The starting design is a 121-residue nanobody (VHH) for which the predictions find no reliable position on its target, a Mg chelatase-related protein C-terminal domain-containing protein from the Microgenomates group. All structures here are predicted, and all outcomes are computed from their interfaces rather than measured.

Target sequence: MTIDELLPRVEYSALLCLNRASEQFAFSYRRYESMLRISYTIASLDQSDIVTKHQLLEALQYREQRI

Starting nanobody sequence: EVQLVESGGGLVQPGGSLRLSCAASGSIRNIPSMAWYRQAPGKGRELVAGINGGGRTDYADSVKGRFTISRDNAKNTLYLQMNSLRPEDTAVYYCAFPLYLFRPIPLREYWGQGTLVTVSS

The two are predicted to dock like this:
Amino acid sequence: MTIDELLPRVEYSALLCLNRASEQFAFSYRRYESMLRISYTIASLDQSDIVTKHQLLEALQYREQRI
Amino acid sequence: EVQLVESGGGLVQPGGSLRLSCAASGSIRNIPSMAWYRQAPGKGRELVAGINGGGRTDYADSVKGRFTISRDNAKNTLYLQMNSLRPEDTAVYYCAFPLYLFRPIPLREYWGQGTLVTVSS
């Protein structure tokens, strides 16, 4: 699934959260895309078609701990 | 260049309603997400409501059930219907969008000039 296909499935508040984290930690495009994909995977495991702020924050916790 | 013009603010009594509009113009392509923010005197800006490219809406807890965000793509206009207004809703309201989609980073939000909403008896 491309980033253009993912973005319509992400709530504005989740996108804002990711964009602020990206600015604060200077994400590369690959890392930014990875966060979106991870958050969508988490949403799918919760049986949701929409990434909310909750899934995005969970994804960020995984990446932030390893970097 | 992008221009955002908010309108529809004013003075209203508690329990009243207002409908805000935001006209977007300029050379922007693919505005997938838009939002309303507000800034009360002496406070920072806060997200009030967002709508994404797929039409999914989300709201701050303080306005859920009272405010409705919508947009009319044919007119390039974003709306905020505000019902059951309270004195704590008094703020300058801004239309905004993140400029993200053509570049990995940085994204920043563009804001209009704002429209004042005052809820007072």
């Amino acid at each position: 699934m491309t980033i253009d296909e993912l973005l319509p499935r992400v709530e504005y508040s989740a996108l804002l959260c990711l964009n602020r984290a990206s600015e604060q930690f200077a994400f590369s495009y690959r890392r930014y895309e990875s966060m979106l994909r991870i958050s969508y995977t988490i949403a799918s495991l919760d049986q949701s078609d929409i990434v909310t702020k909750h899934q995005l924050l969970e994804a960020l916790q995984y990446r932030e701990q390893r970097i | 260049e992008v221009q955002l013009v908010e309108s529809g603010g004013g003075l209203v009594q508690p329990g009243g309603s207002l409908r805000l509009s935001c006209a977007a113009s300029g050379s922007i392509r693919n505005i997938p997400s838009m939002a309303w923010y507000r800034q009360a005197p002496g406070k920072g800006r806060e997200l009030v409501a967002g709508i994404n490219g797929g039409g999914r809406t989300d709201y701050a807890d303080s306005v859920k059930g009272r405010f409705t965000i919508s947009r009319d793509n044919a007119k390039n206009t974003l709306y905020l219907q505000m019902n059951s207004l309270r004195p704590e809703d008094t703020a300058v309201y801004y239309c905004a969008f993140p400029l993200y989609l053509f570049r990995p980073i940085p994204l920043r939000e563009y804001w209009g000039q704002g429209t004042l909403v005052t809820v007072s008896s």

Residues are numbered sequentially along each chain, not by an antibody scheme. Each step makes its substitutions in the best design so far, called the incumbent, and is compared with it.

Step 1 combines R56S in CDR2 with F97L in CDR3, and the variant ranks worse. One substitution trades a long, positively charged side chain for a short polar one, and the other replaces an aromatic ring with a smaller aliphatic group. Neither design has a dependable placement, so contacts cannot explain the decline.

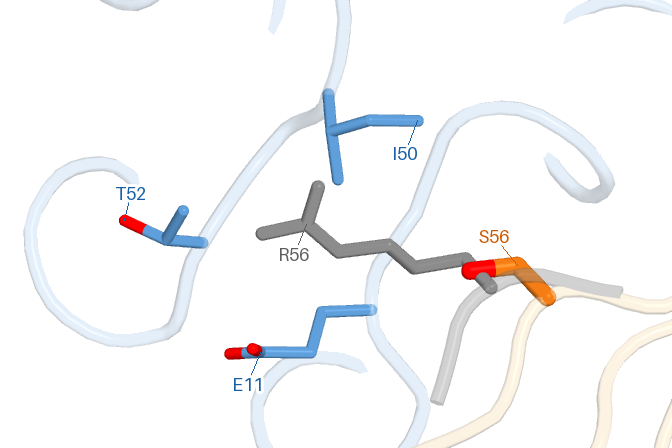
Binder substitution R56S, with the old side chain in gray, the new one in orange, and target Glu11, Ile50 and Thr52 in blue. The close-ups each come from a single predicted structure, whose polar contacts are dashed; the text follows the consensus of the predictions, so the two can differ.

Step 2 introduces S33Y in CDR1 and A96L at the base of CDR3, and predicted affinity decreases. Both put considerable bulk where the binder has small residues. The added surface does not settle the nanobody on the target, and the effects of the two substitutions cannot be separated.

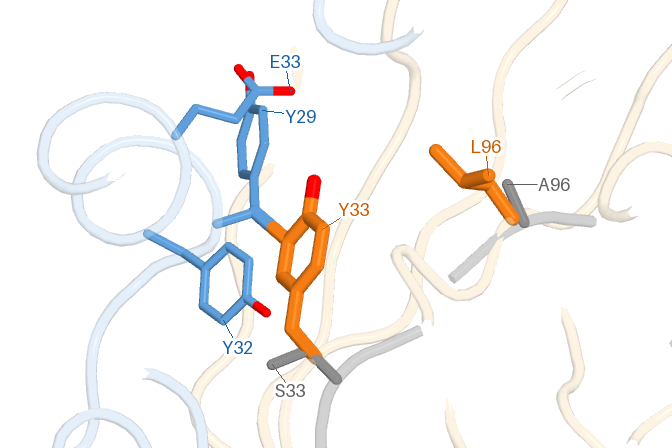
S33Y and A96L with target Tyr29, Tyr32 and Glu33, the old binder superposed on the new pose.

In step 3, N52H in CDR2 and E109R in CDR3 are together predicted to destabilize the complex. A compact amide becomes an imidazole ring, and a negative charge becomes positive. The binding mode remains uncertain, so the loss cannot be traced to a particular interaction.

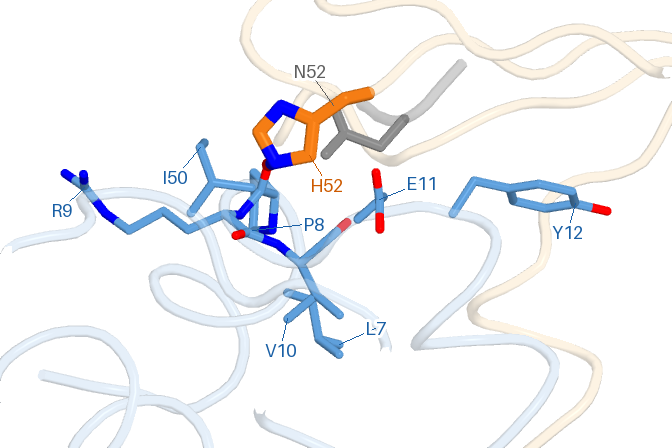
N52H with the target segment from Leu7 to Tyr12 and target Ile50.

Step 4 pairs A35F in CDR1 with Y100V in CDR3, giving what is expected to be a weaker binder. An aromatic ring is added at the first site, while the second loses both its ring and its hydroxyl. This redistribution of bulk leaves the interface undefined.

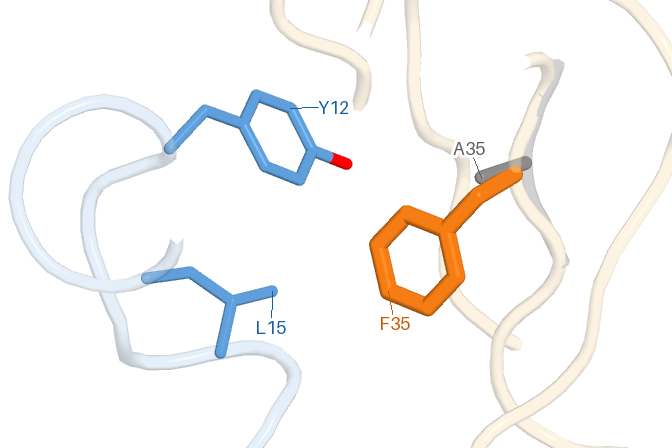
A35F with target Tyr12 and Leu15, the old binder overlaid on the new pose.

Step 5 makes the single CDR3 substitution P98R, which is predicted to be damaging. Arginine lifts the backbone restraint of proline and adds a long, charged side chain. No credible pose results, which suggests that freeing the backbone here is not enough in itself.

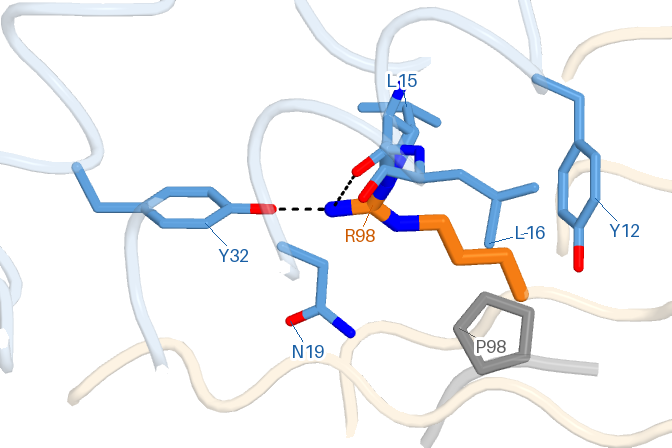
P98R with target Tyr12, Leu15, Leu16, Asn19 and Tyr32.

With N52Q in CDR2 and L107S in CDR3, step 6 ranks worse than the incumbent. Glutamine keeps the amide but holds it one methylene farther out, and serine replaces a hydrophobic side chain with a small polar one. The placement is too uncertain to show which change matters.

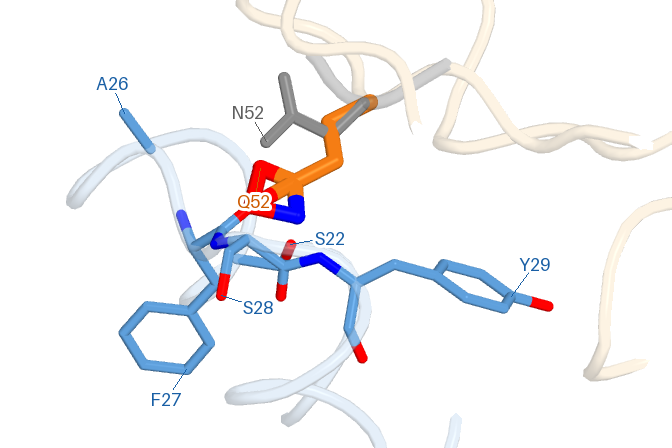
N52Q with target Ser22, Ala26, Phe27, Ser28 and Tyr29, the old binder superposed on the new pose.

Step 7 introduces R56P and L107G, and predicted affinity falls. Proline removes a charge and restricts the CDR2 backbone, whereas glycine strips a side chain from CDR3 and makes that loop more flexible. There are again no trustworthy contacts to compare.

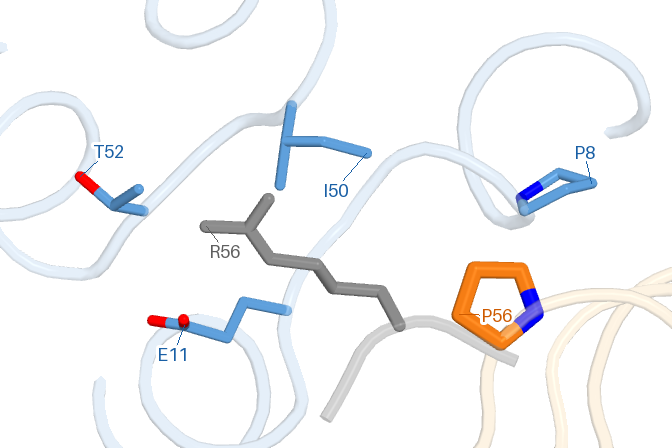
R56P with target Pro8, Glu11, Ile50 and Thr52.

In step 8, the CDR3 substitutions Y100M and I105D are predicted to be tolerated, with the ranking essentially unchanged. A flexible thioether replaces an aromatic ring, and a carboxylate replaces a branched hydrophobic group. A tie between two poorly placed designs says little about either site, and the pair is not kept.

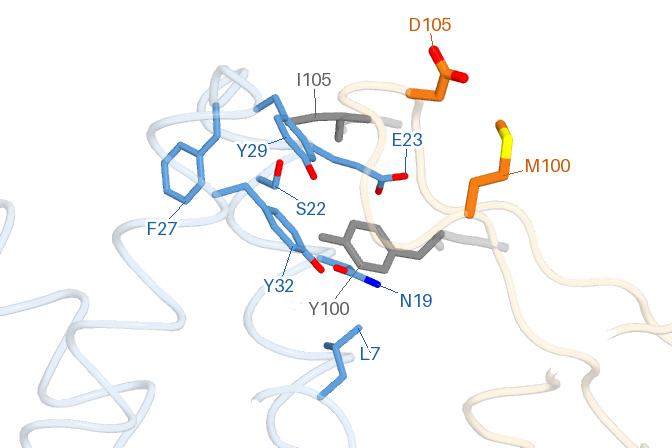
Y100M and I105D with target Leu7, Asn19, Ser22, Glu23, Phe27, Tyr29 and Tyr32.

Step 9 tests S33L alone, and the variant is expected to be a weaker binder. As in step 2, a larger and more hydrophobic residue replaces this CDR1 serine, but here the loss belongs to that change alone. The site may favor a small side chain, although no firm pose shows why. The starting design remains the incumbent.

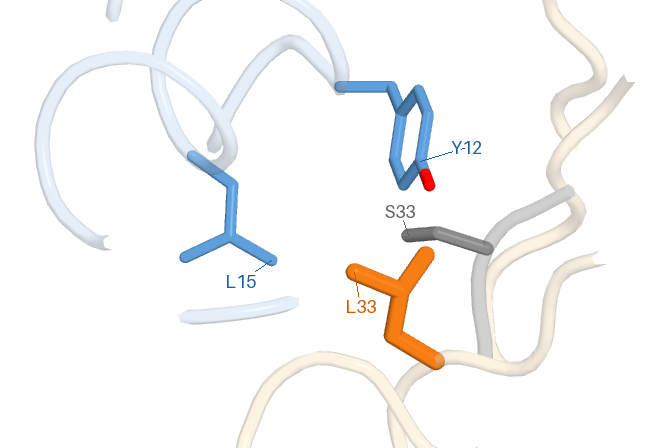
S33L with target Tyr12 and Leu15.

Step 10 tests P98L alone, and predicted affinity increases sharply. The nanobody now takes a well-defined position, with its Leu98 resting against Tyr12 on a target helix. Leucine offers a nonpolar surface suited to an aromatic ring. Since arginine also removes the proline yet ranks worse, the gain probably depends on this hydrophobic side chain and not merely on a freer CDR3 backbone. P98L is carried forward.

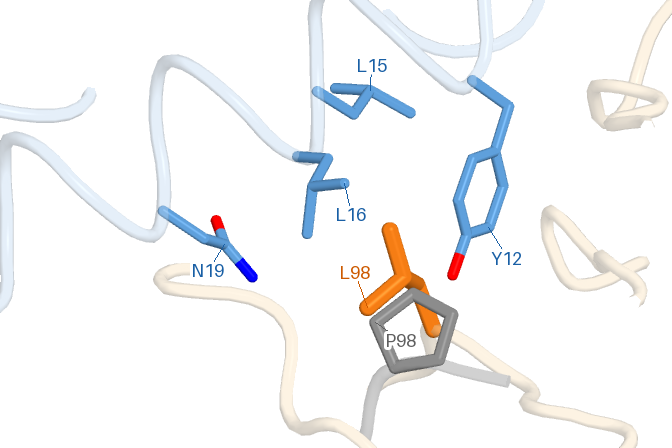
P98L with target Tyr12, Leu15, Leu16 and Asn19.

Step 11 combines Y100F and R103S in CDR3 and is predicted to destabilize the complex. In the incumbent, binder Tyr100 lies against target Leu7 and hydrogen-bonds to target Asp4. Phenylalanine keeps the Leu7 contact and reaches target Ile3, but lacks the hydroxyl needed for the bond. Neither arginine nor serine at binder position 103 touches the target consistently. Elsewhere, binder Leu107 gains contact with target Tyr32 and loses a backbone hydrogen bond to target Asn19. The lost polar interactions are a plausible cause, though an indirect effect of R103S cannot be excluded.

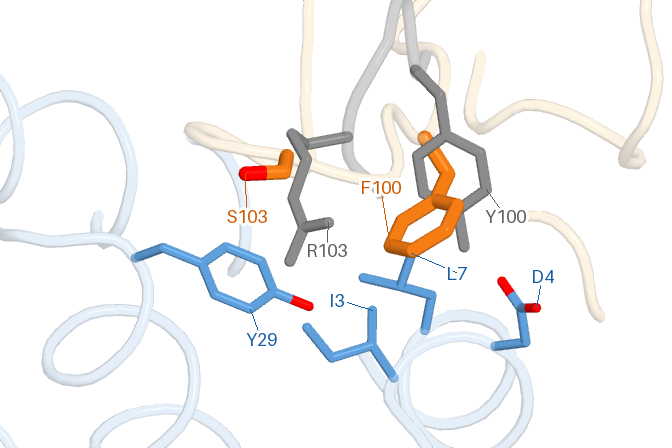
Y100F and R103S with target Ile3, Asp4, Leu7 and Tyr29.

Step 12 combines G54V and D58E in CDR2 and ranks far better. Binder Gly54 only grazes target Pro8, whereas Val54 sits against Pro8 and Arg9 of that target loop. The backbones of binder Val54 and Gly53 also form hydrogen bonds with the Pro8 backbone.

Binder Asp58 already contacts target Glu11 and hydrogen-bonds to the side chain and backbone of target Ser13. The longer glutamate keeps these interactions and adds a bond to the backbone of target Tyr12. A carboxylate suits the exposed backbone amides at the start of a helix, which may offset the like charge of Glu11 nearby. Either substitution could supply most of the gain, and both join P98L in the incumbent.

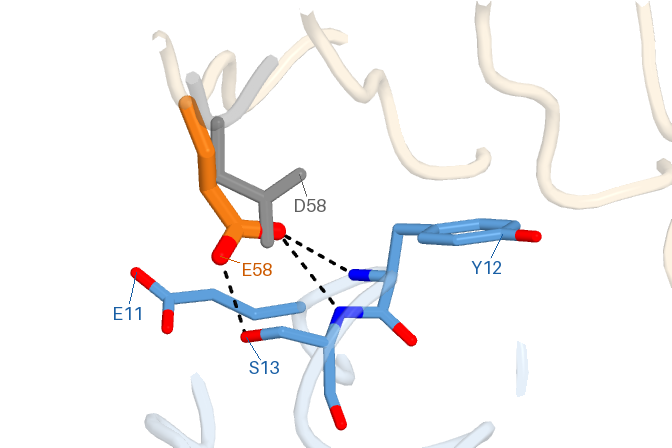
D58E with target Glu11, Tyr12 and Ser13.

In step 13, G50Y in CDR2 and P104V in CDR3 are predicted to be severely damaging. Beforehand, binder Gly50 makes only glancing contact with target Tyr12, and binder Pro104 lies against target Ile3 and Tyr29. Afterward, the nanobody has no reliable placement. A tyrosine at position 50 may crowd the space occupied by target Tyr12, or losing the proline may reshape CDR3, and this pair cannot distinguish the two explanations.

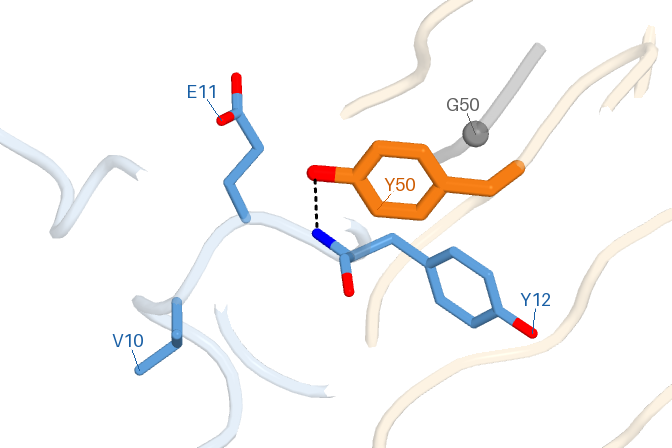
G50Y with target Val10, Glu11 and Tyr12.

Step 14 introduces G53Y in CDR2 and A96R in CDR3, and the result is expected to be a stronger binder. Binder Ala96 scarcely reaches target Tyr12, whereas Arg96 hydrogen-bonds to it, despite coming close to the positive charge of target Arg20. Binder Tyr53 packs against target Pro8, a favorable kind of pairing between rings, while the backbone bonds from binder positions 53 and 54 to Pro8 disappear.

Contacts also form farther away: binder Pro32 meets target Leu7, binder Ile105 meets target Ile3, and binder Glu109 hydrogen-bonds to target Asn19. These gains appear to outweigh the lost bonds, though neither substitution can be credited alone. Both are carried forward.

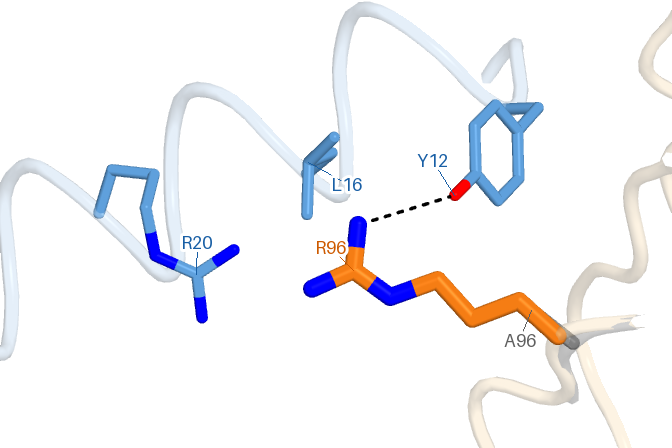
A96R with target Tyr12, Leu16 and Arg20.

Step 15 makes the single substitution N52M, and predicted affinity decreases. Binder Asn52 touches target Val10 and hydrogen-bonds to the target backbone at Pro8 and Val10. Methionine spreads over target Arg9, Val10, Glu11 and Ile50 but cannot replace those bonds. Its neighbors are affected too, as binder Val54 loses contact with target Arg9 and binder Arg56 loses its packing and salt bridge with target Glu11. A backbone bond gained between binder Leu107 and target Asn19 does not compensate. This target loop seems to reward a short, well-placed amide more than broad hydrophobic contact.

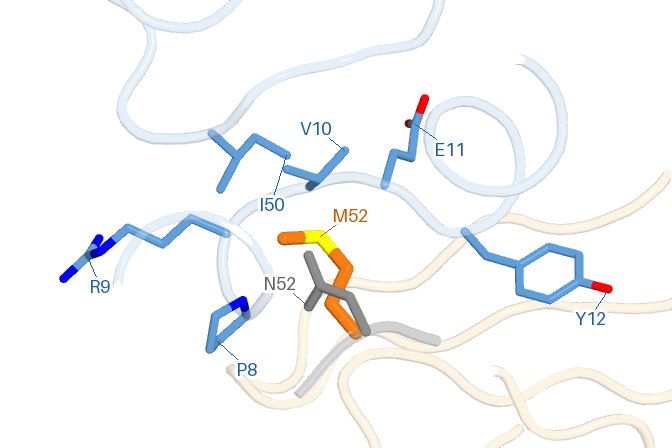
N52M with the target segment from Pro8 to Tyr12 and target Ile50.

In step 16, P32K in CDR1 is predicted to destabilize the complex greatly. Binder Pro32 rests on target Leu7 in the incumbent, and with lysine in its place the binding mode becomes uncertain. A flexible, charged side chain is probably a poor partner for this nonpolar patch, and the proline may also help CDR1 hold its shape.

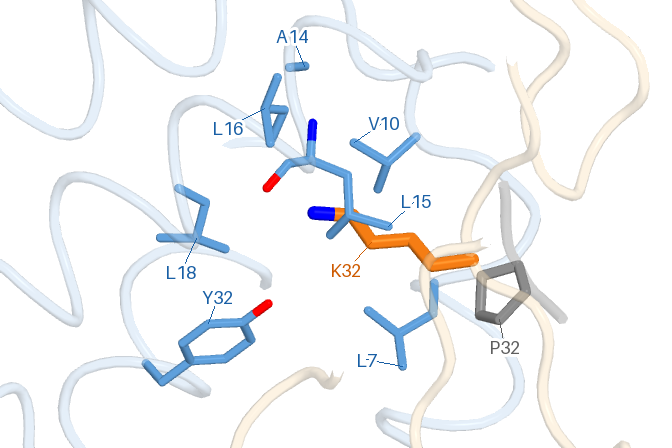
P32K with target Leu7, Val10, Leu15, Leu18 and Tyr32, the variant superposed on the earlier design's pose.

Step 17 pairs R56L with Y100R and ranks far worse. Binder Leu56 retains the packing of arginine against target Glu11 and Ile50 but gives up the salt bridge to Glu11. Binder Arg100 forms a salt bridge with target Asp4 in place of the tyrosine hydrogen bond, and loses the contact with target Leu7.

Elsewhere in CDR3, Arg96 loses its bond to target Tyr12 and Pro104 leaves target Ile3, while Pro106 gains contact with target Tyr32 and the Leu107 backbone bonds to target Asn19. The new interactions apparently fall well short of replacing the old ones, but the share due to each substitution is unknown.

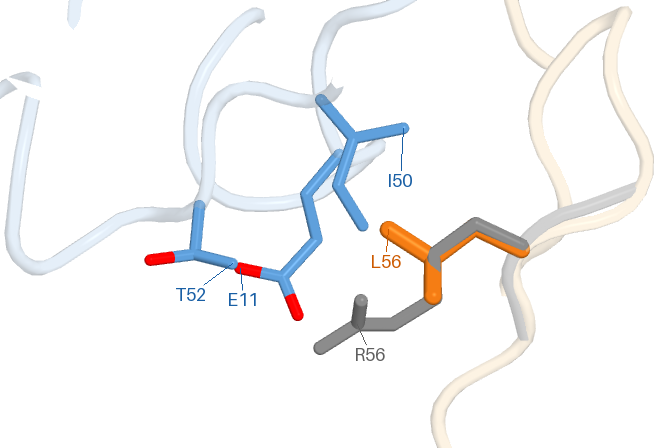
R56L with target Glu11, Ile50 and Thr52.

With I51Y in CDR2 and L98I in CDR3, step 18 gives a large decrease in predicted affinity. In the incumbent, binder Ile51 only brushes target Tyr12, while binder Leu98 fits against target Tyr12 and Leu15. The variant cannot be placed with confidence. Isoleucine branches closer to the backbone than leucine and may fit this surface poorly, or the bulkier Tyr51 may disturb the base of CDR2.

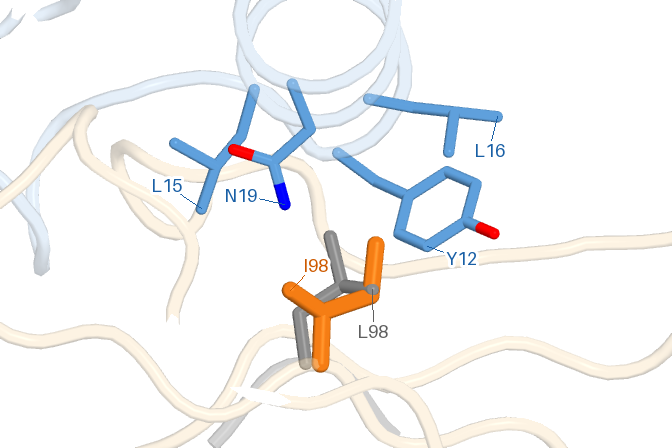
L98I with target Tyr12, Leu15, Leu16 and Asn19, the variant overlaid on the earlier design's pose.

Step 19 introduces S33R and R96P, and the variant is expected to be a much weaker binder. In the incumbent, both binder residues engage target Tyr12, Ser33 by packing and Arg96 by a hydrogen bond. The variant adopts a different pose, in which binder Arg33 lies against target Glu58 and Tyr62, hydrogen-bonds to Tyr62, and makes a backbone hydrogen bond with target Gln61. Binder Pro96 has no persistent partner. The pair probably disrupts the site that holds Tyr12, and it is not kept.

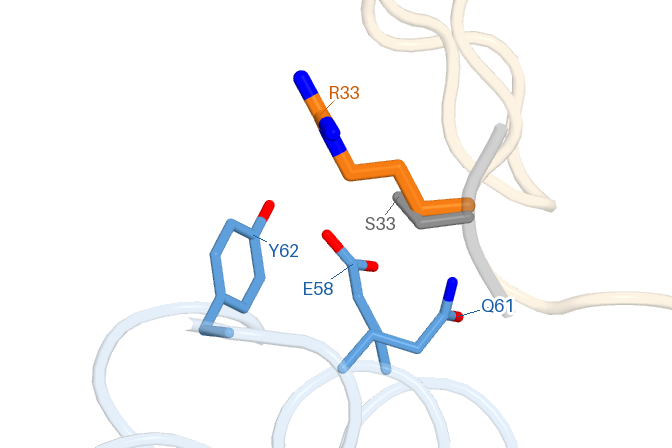
S33R with target Glu58, Gln61 and Tyr62, the old binder superposed on the new pose.

The best design overall is the incumbent from step 14, carrying G53Y, G54V, D58E, A96R and P98L. It ranks far better than the starting nanobody and has a confidently predicted interface.

Final nanobody sequence: EVQLVESGGGLVQPGGSLRLSCAASGSIRNIPSMAWYRQAPGKGRELVAGINYVGRTEYADSVKGRFTISRDNAKNTLYLQMNSLRPEDTAVYYCRFLLYLFRPIPLREYWGQGTLVTVSS

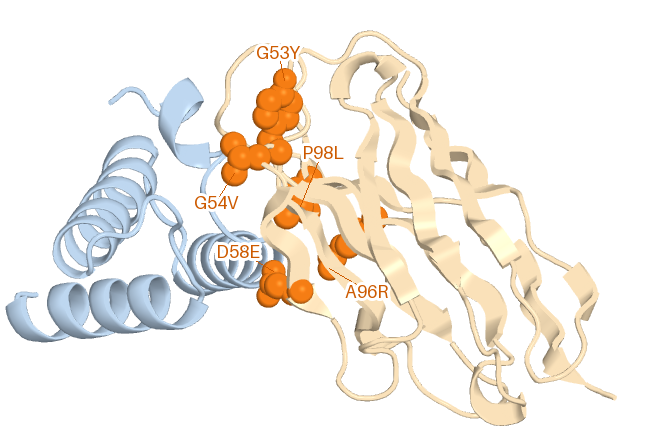
The whole final complex, with the target in pale blue, the binder in pale orange, and the side chains that differ from the start as orange spheres.

The predictions favor, above all, a binder that surrounds target Tyr12. Leucine at binder position 98, against target Tyr12 and Leu15, is the only gain isolated by a single substitution. Binder Ser33, Ala35 and the framework residues Tyr37 and Leu47 complete the packing, while Tyr37 and Arg96 supply hydrogen bonds. Every variant that enlarges binder position 33, 35 or 50 ranks worse, suggesting that these residues should stay small, although only S33L is tested alone.

Along the target stretch from Pro8 to Ser13, the predictions favor a CDR2 that combines packing with precise polar contacts. Binder Tyr53 and Val54 cover target Pro8, the Asn52 amide and Glu58 carboxylate bond to the target backbone, and Arg56 pairs with target Glu11. On the nonpolar surface formed by target Ile3, Leu7, Leu15, Tyr29 and Tyr32, the favored design places hydrophobic binder residues: Pro32, Pro104, Ile105 and Leu107. Binder Tyr100 offers a ring to target Leu7 and a hydroxyl to target Asp4, and salt bridges link binder Arg29 to target Asp4 and binder Glu109 to target Arg20.

The predictions disfavor a long, positively charged side chain at binder position 32 or 98, extra bulk at the small residues around target Tyr12, and the exchange of hydrogen bonds or salt bridges for hydrophobic contact alone, most clearly at binder position 52.